# Minibinder swaps against the cell division ATP-binding protein FtsE

Target, FtsE: MTQIEFKNVCKRFSEKRVALYDVNFKVKKGDFVFLVGKTGAGKTTVLRHIYMELFPDEGDVLWEGISTRKMRKSEILKVRRKMGIIFQDLKLLLNRTVSENIEFVLRLSGEKEVKPRIWQVLHNVGIVGEAQVIAGELSRGELQRLAVARAIVTSPEILLADEPFGNINKDDAIEILKILMNFNSSGSTVIIATHNVELLGEVKKKRVIEIDEGRIINEY

Starting binder, 90 residues: MKIDKDKDYEGMTPGQYEVWRDQTFGPAPDVLKSKTKEEKKEIIKEIVDVLAELLGLDKSFTQKLIDYFNKKNSIDLDLLFEKIIEYFNQ

Here is the predicted structure of the unmutated complex.
Amino acid sequence: MTQIEFKNVCKRFSEKRVALYDVNFKVKKGDFVFLVGKTGAGKTTVLRHIYMELFPDEGDVLWEGISTRKMRKSEILKVRRKMGIIFQDLKLLLNRTVSENIEFVLRLSGEKEVKPRIWQVLHNVGIVGEAQVIAGELSRGELQRLAVARAIVTSPEILLADEPFGNINKDDAIEILKILMNFNSSGSTVIIATHNVELLGEVKKKRVIEIDEGRIINEY
Amino acid sequence: MKIDKDKDYEGMTPGQYEVWRDQTFGPAPDVLKSKTKEEKKEIIKEIVDVLAELLGLDKSFTQKLIDYFNKKNSIDLDLLFEKIIEYFNQ
Repeated sequence: MTQIEFKNVCKRFSEKRVALYDVNFKVKKGDFVFLVGKTGAGKTTVLRHIYMELFPDEGDVLWEGISTRKMRKSEILKVRRKMGIIFQDLKLLLNRTVSENIEFVLRLSGEKEVKPRIWQVLHNVGIVGEAQVIAGELSRGELQRLAVARAIVTSPEILLADEPFGNINKDDAIEILKILMNFNSSGSTVIIATHNVELLGEVKKKRVIEIDEGRIINEY
Repeated sequence: MKIDKDKDYEGMTPGQYEVWRDQTFGPAPDVLKSKTKEEKKEIIKEIVDVLAELLGLDKSFTQKLIDYFNKKNSIDLDLLFEKIIEYFNQ
């Protein structure tokens, strides 16, 4: 079942952001997708269309068959609540504890068993011992793990990760990738935007979508 | 899922979990303690802006939250939660 589709998507900017030129691709529910390209190739612009921060000038981005340009604000908010997002700049609450960073999204999801859920997700990403630490005191690798935990704790239907490997060493990147693969194994969709093609070999069952200068140049 | 004393929590004994639980959910540091009024405003703005981006809140509502908590010179997460839930239910 197709979850996301780009149909002839064009997006233009007056300055500094990477445009999209006639972008076409599909993502099925449960896919594990690498969106691969150099810095500035259009990866973040694609993800921003998926989580409905951006809307095409031409063509359509379809969420389960519905064009995002035709959605009302309330519909957009409902769909965004089904998404987990790992932002390139992480967007963590650096002056709150690790557990507080997780707790807020759980409470908004209506979860009743907050404390056990926090324990489980922090254990799964390997930072359960840092639960009471102020996030700004974490190492770079620990911050990344926290961002992953926050994105997956609500069991979203789709996880979008923007350069989740870009600021950590290879061993830590492989551990993050394993966490994302485990999340996908439960049936959730995962899309990873990355320039690091060396990690693709760690995943057997995957799709690869290559983007360059705002164009899809290969899919396999 | 309820906590079961007879169940192994992914490599943690019931006793280890209880220690973690007590350490995790004890008194949290007060990050606003000893901050100036201007420093508190910056922290409040940072918290609200992060949540707005995570949840896709519009700028008008985001600013209302910031103004509200700036008047209180504090940020109560329970109250912040309630206001965001009201927004989603509109």

All structures and effects on binding described here came from computation rather than measurement.

## Trial 1: P27K

Binder Pro27 sat in a loop and had no lasting contact with FtsE. With lysine there, the design was about as likely to bind, by the model, and the starting sequence remained the current lead. Lys27 also found no steady partner, which probably explained why the added charge mattered little.

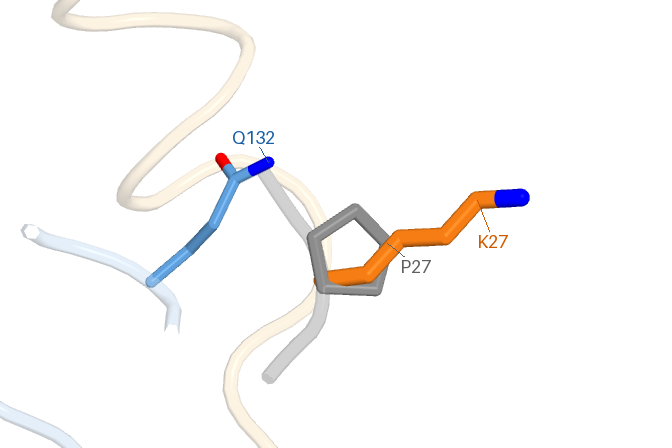
P27K near target Gln132, with the old side chain gray, the new one orange and target residues blue. Here and below, any dashes link polar atoms that lie close in one sampled model; a bond that most other predictions lack is treated as absent in the text.

## Trial 2: F25Y

Phe25, in the binder's first helix, lay against target Lys115 and Ile118. Adding a hydroxyl to its ring left the modelled chance of binding essentially unchanged, and the swap was dropped. Tyr25 rested on target Gln132 instead, while binder Ala28 and Pro29 reached target Glu100 and Thr97. The region appeared to trade one set of contacts for a comparable one.

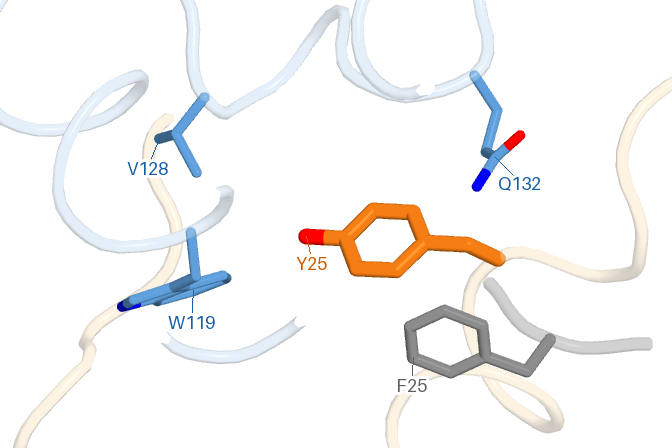
F25Y with target Trp119, Val128 and Gln132, the old binder overlaid on the new pose.

## Trial 3: Y9K and E10I

Binder loop residues Tyr9 and Glu10 touched target Trp119 and His123, respectively. The model rated the double swap about as likely to bind as the current lead, which stayed in place. Lys9 made no steady contact, but Ile10 settled on Trp119, so one nonpolar side chain may have stood in for another against the indole ring.

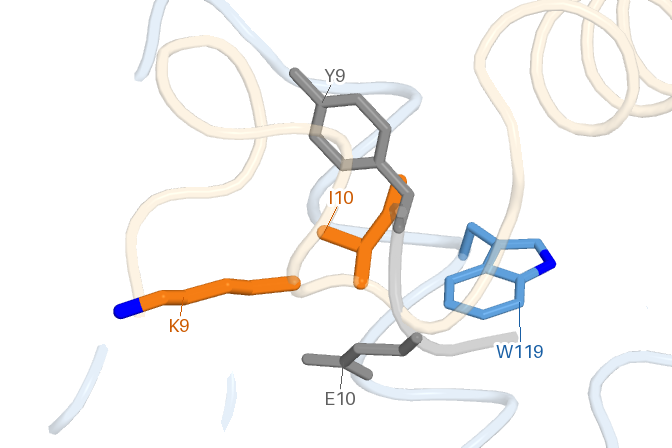
Y9K and E10I beside target Trp119, the old binder overlaid on the new pose.

## Trial 4: I3Q and Y9H

In the binder's N-terminal loop, Ile3 had no regular partner, while Tyr9 leaned on target Trp119. The predicted likelihood of binding hardly moved, and neither swap was kept. Neither Gln3 nor His9 engaged FtsE steadily. The pose shifted, and binder Met12 and Tyr17 left Trp119 as Phe25 arrived, again suggesting that different binder residues could cover this tryptophan.

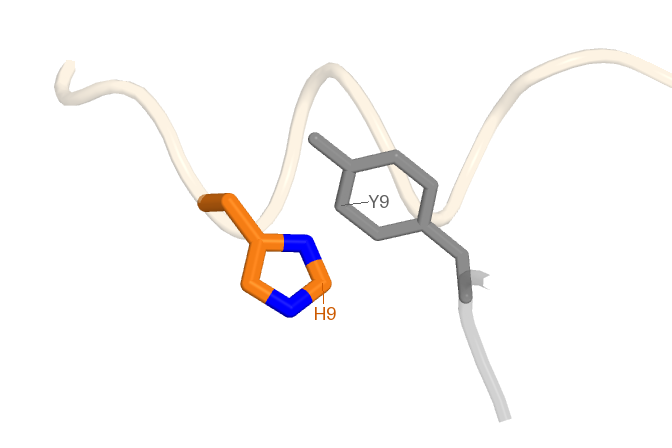
Y9H, the old binder overlaid on the new pose, with no target residue near enough to draw.

## Trial 5: F25H and G26P

These swaps replaced binder Phe25, which contacted target Lys115 and Ile118, and the adjacent loop residue Gly26, which had no steady contact. By the model, binding was neither more nor less likely, so the current lead stood. In a shifted pose, His25 lay against target Gln132 and hydrogen-bonded to it, while Pro26 stayed unengaged. The new polar contact may have offset the lost nonpolar packing.

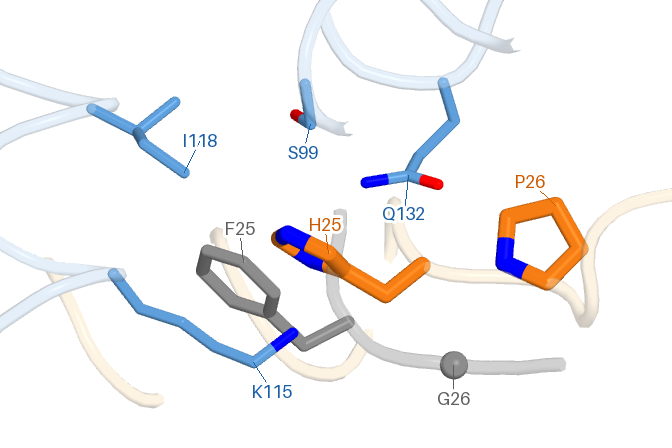
F25H and G26P with target Ser99, Lys115, Ile118 and Gln132.

## Trial 6: F88L

Phe88, near the end of the binder's fifth helix, packed against the target's helical residues Leu77 and Arg81. Leucine made the design far more likely to bind, by the model, and this variant became the current lead.

Leu88 kept the same partners, and a salt bridge between binder Glu53 and target Lys91 disappeared, so the contacts alone did not explain the gain. Possibly the smaller, branched side chain fitted against Leu77 and the aliphatic stem of Arg81 more comfortably than a rigid ring.

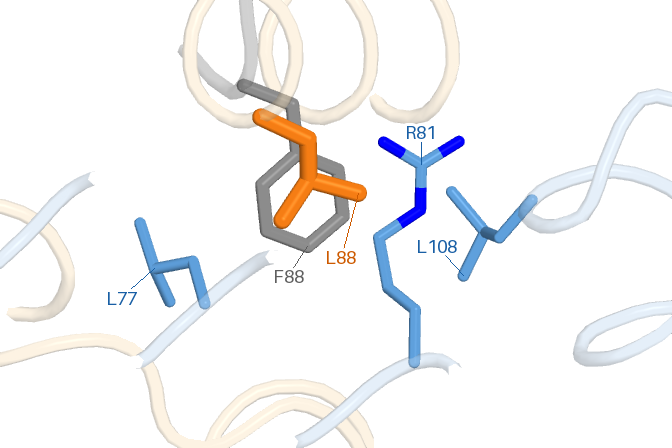
F88L with target Leu77, Arg81 and Leu108.

## Trial 7: I3L and N89Y

In the current lead, binder Ile3 now touched target Arg117 and Gln120, and Asn89 in the fifth helix grazed target Arg81. The model judged the variant much less likely to bind, and it was discarded. It could not be placed on FtsE with confidence, so no new contacts could be read. A bulky tyrosine next to Leu88 might have disturbed that end of the helix, but the swaps were not tested separately.

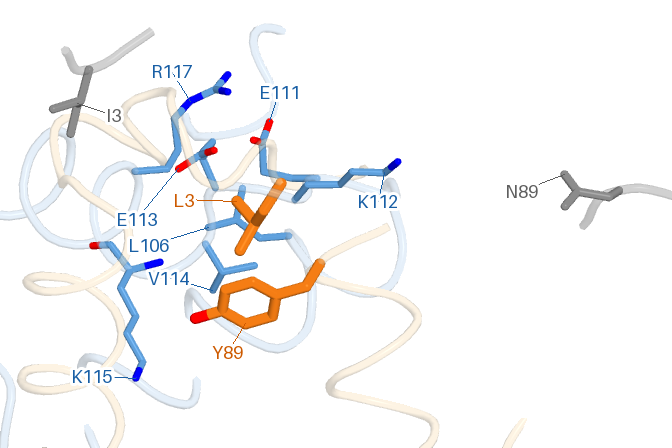
I3L and N89Y, the variant overlaid on the earlier pose, with target Leu106, Glu111 to Lys115, and Arg117.

## Trial 8: F25Y and L54F

Binder Phe25 contacted target Ser99, Lys115 and Ile118. Leu54, in the binder's third helix, packed against target Arg150 and hydrogen-bonded through its backbone to target Arg80. Together the swaps made binding far less likely in the model, and both were rejected.

Phe54 kept those interactions and added target Phe87, Phe104 and Val105, but the pose shifted: Tyr25 had no steady partner, and binder Met12 and Trp20 left target Trp119. Since F25Y alone had been neutral on the starting design, an oversized ring at position 54 was the likelier cause, though this was not shown directly.

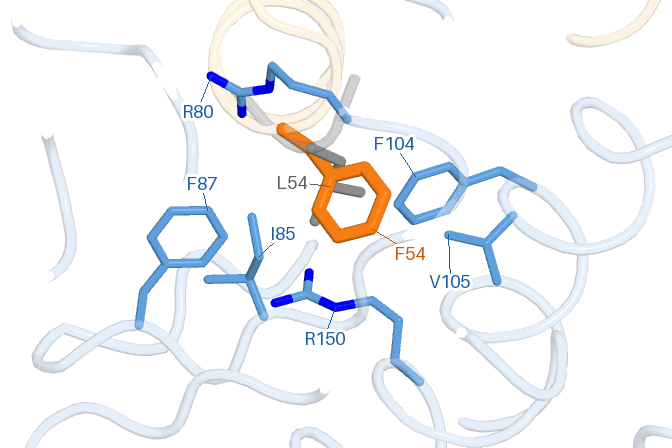
L54F among target Arg80, Ile85, Phe87, Phe104, Val105 and Arg150.

## Trial 9: L55G

Leu55, in the binder's third helix, only brushed target Leu77, Arg80 and Leu108. Removing its side chain left the design about as likely to bind, by the model, and the current lead was retained. Gly55 stayed marginally in touch with the same residues. Binder Leu54 lost its hydrogen bond to Arg80 but moved onto Leu108, perhaps compensating for a side chain that had contributed little.

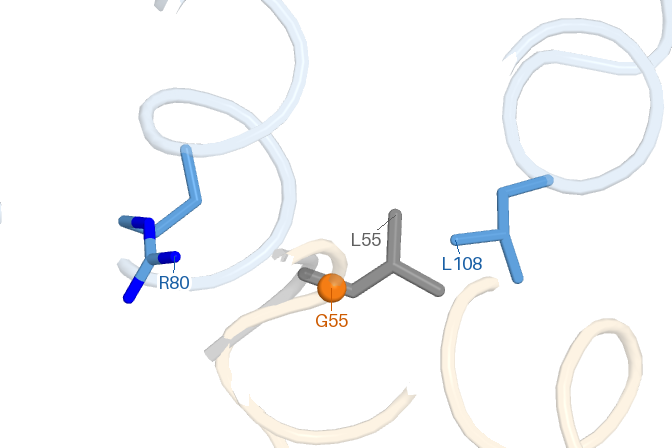
L55G beside target Arg80 and Leu108.

## Trial 10: D8P and V31H

Binder Asp8, in the N-terminal loop, had no steady contact, and Val31 in the second helix just reached target Arg96. This pair was more likely to bind, by the model, and joined F88L in the current lead.

Pro8 packed against target Trp119, whereas His31 had no lasting partner. Binder Ile47 gained target Phe104, and binder Gln23 and Thr24 let go of target Gln132. Proline rings often sit well on tryptophan and can stiffen a loop, which offered a plausible reason, but neither swap was tested alone.

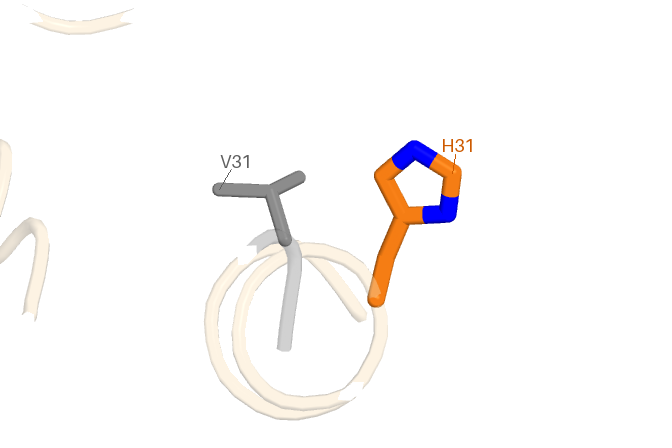
V31H, the old binder overlaid on the new pose, with no target residue within drawing range.

## Trial 11: F81M

Phe81, in the binder's fifth helix, lay against target Phe104, Arg107 and Leu108. Methionine lowered the modelled likelihood of binding, so phenylalanine stayed. Met81 touched the same residues, leaving the contacts uninformative about the loss. A flat, rigid ring probably covered this largely nonpolar helical surface better than a flexible chain.

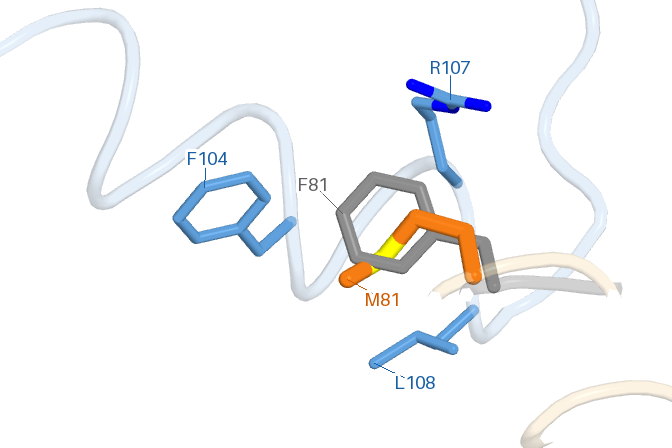
F81M against target Phe104, Arg107 and Leu108.

## Trial 12: D6N and G56L

Binder Asp6 made slight contact with target His123, and Gly56, in the loop after the third helix, skimmed target Leu77 and Arg80. By the model, the variant was less likely to bind, and it was set aside.

Asn6 had no steady partner. Leu56 pressed against target Tyr51, Glu53 and Arg80, with a backbone hydrogen bond to Arg80. Binder Glu53 lost its own backbone bond to that arginine, and binder Val50 left target Lys91. The leucine may have displaced the helix end, although D6N could also have contributed.

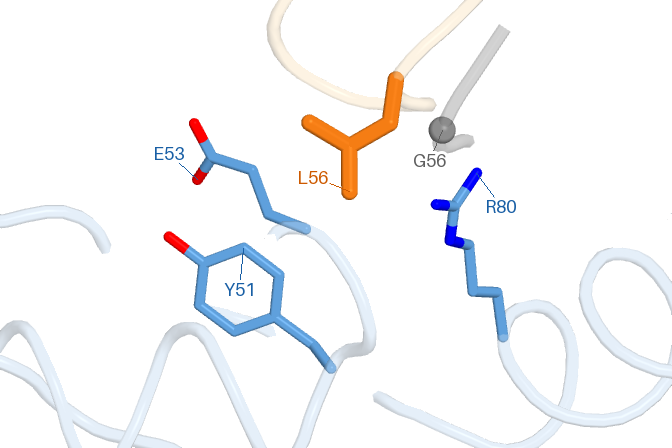
G56L with target Tyr51, Glu53 and Arg80.

## Trial 13: F25Y and I85L

Binder Phe25 had no steady contact in the current lead, while Ile85 in the fifth helix touched target Leu108. The predicted chance of binding stayed about level, and neither swap was adopted. Leu85 kept the Leu108 contact, as might be expected for a nonpolar residue of equal size. Tyr25 reached target Gly129 and Gln132, and binder Pro8 came off target Trp119, with no evident net effect.

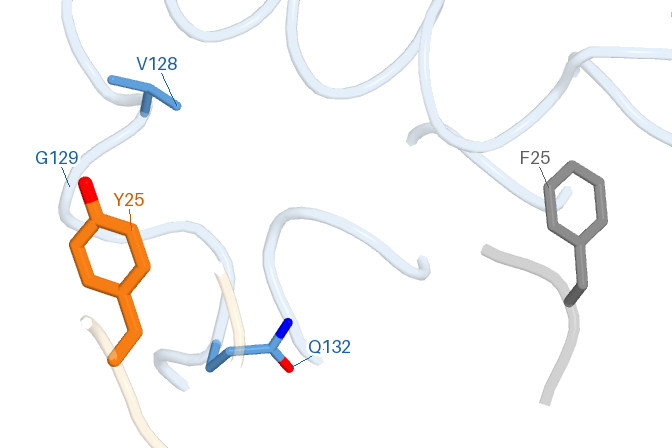
F25Y near target Val128, Gly129 and Gln132, the old binder overlaid on the new pose.

## Trial 14: G56L

Binder Gly56, lightly touching target Leu77 and Arg80, was this time replaced on its own. The model found the design far less likely to bind, and glycine was kept.

Leu56 again met target Tyr51, Glu53 and Arg80, and binder Glu53 again lost its backbone bond to Arg80. That glutamate formed a salt bridge with target Lys91, but exchanged one like-charged neighbor, target Glu53, for another, target Asp89. Both trials with Leu56 suggested that this turn needed glycine's small size or backbone freedom.

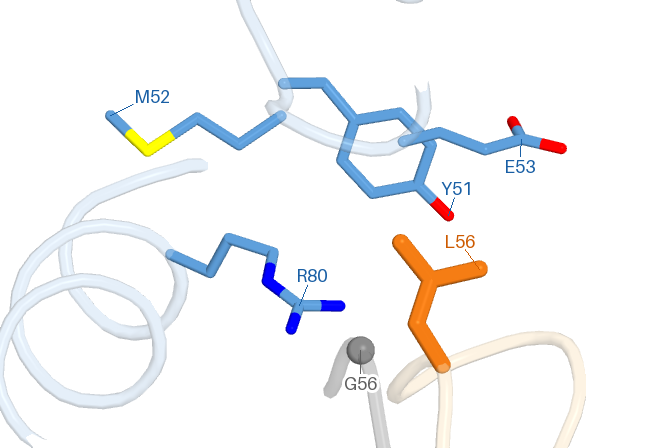
G56L alongside target Tyr51, Met52, Glu53 and Arg80.

## Trial 15: K5I and L51K

Binder loop residue Lys5 rested on target His123 and hydrogen-bonded to it through the backbone. Leu51, in the binder's third helix, packed against target Leu108. Binding became much less likely, by the model, and the swaps were not carried forward. No reliable pose emerged. Burying a lysine's charge against a nonpolar surface was a plausible cause, but a contribution from K5I could not be excluded.

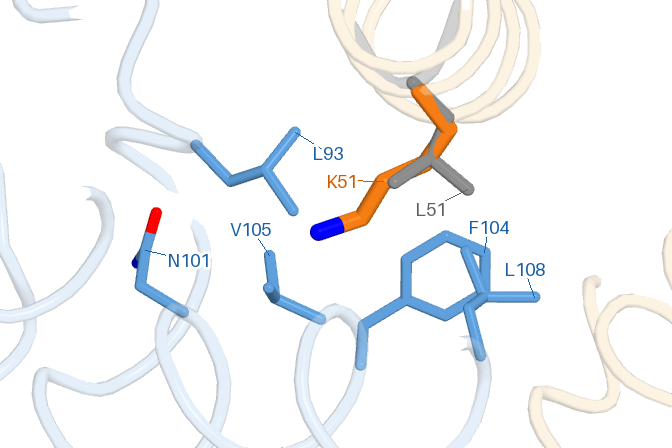
L51K with target Leu93, Asn101, Phe104, Val105 and Leu108.

## Trial 16: Y17F and R21W

Neither Tyr17 nor Arg21, both in the binder's first helix, touched FtsE steadily. The model put the variant roughly on a par with the current lead, which was retained. Phe17 contacted target Lys115, Pro116 and Trp119, and Trp21 spread over target Ser99, Lys115, Ile118, Trp119 and Ala131. Despite the extra aromatic packing, this patch appeared to offer little further benefit.

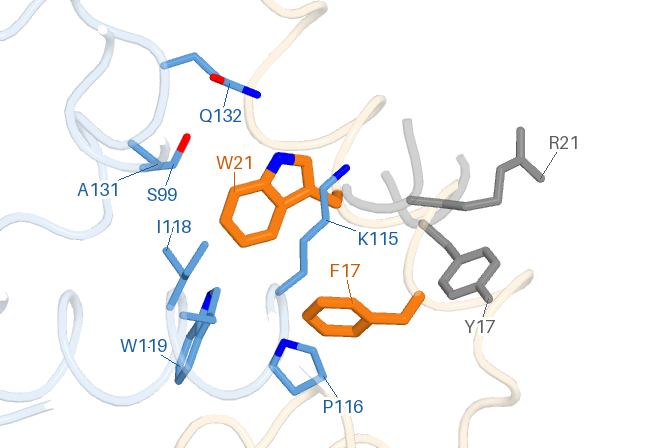
Y17F and R21W with target Ser99, Lys115, Pro116, Ile118, Trp119, Ala131 and Gln132, the old binder overlaid on the new pose.

## Final design

The best design came from trial 10 and carried D8P, V31H and F88L. By the model, it was far more likely to bind than the starting design, and its interface was predicted with confidence.

Final sequence: MKIDKDKPYEGMTPGQYEVWRDQTFGPAPDHLKSKTKEEKKEIIKEIVDVLAELLGLDKSFTQKLIDYFNKKNSIDLDLLFEKIIEYLNQ

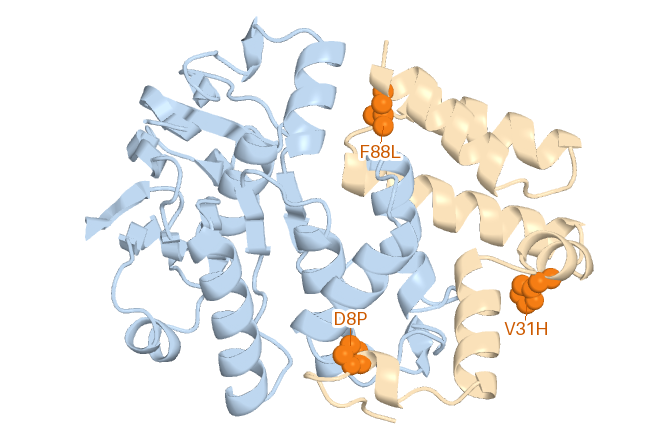
The final complex, with FtsE pale blue, the binder pale orange and the side chains that differ from the start as orange spheres.

## What the predictions favored

The predictions favored nonpolar side chains from the binder's third and fifth helices against target Leu77, Leu93, Phe104 and Leu108. Binder Ile47 and Val50 covered Leu93, while Leu51, Phe81, Ile84 and Ile85 gathered around Leu108. Single swaps supported leucine over phenylalanine at binder position 88, phenylalanine over methionine at 81, and glycine over leucine at 56.

Polar contacts bordered this core, although their individual value was not isolated. The backbones of binder Glu53 and Leu54 bonded to target Arg80, binder Asp58 and Asp78 paired with target Lys73 and Arg107, and binder Tyr87 and Asn89 hydrogen-bonded to target Lys73 and Arg81. Target Trp119 was covered by the rings of binder Pro8, Tyr9 and Trp20, but changes in that region were often neutral.

The predictions argued against bulk at binder position 56 and, less certainly because the swaps were paired, against charge at 51 and aromatic rings at 54 and 89. Overall, they favored a well-fitted nonpolar core over additional contacts.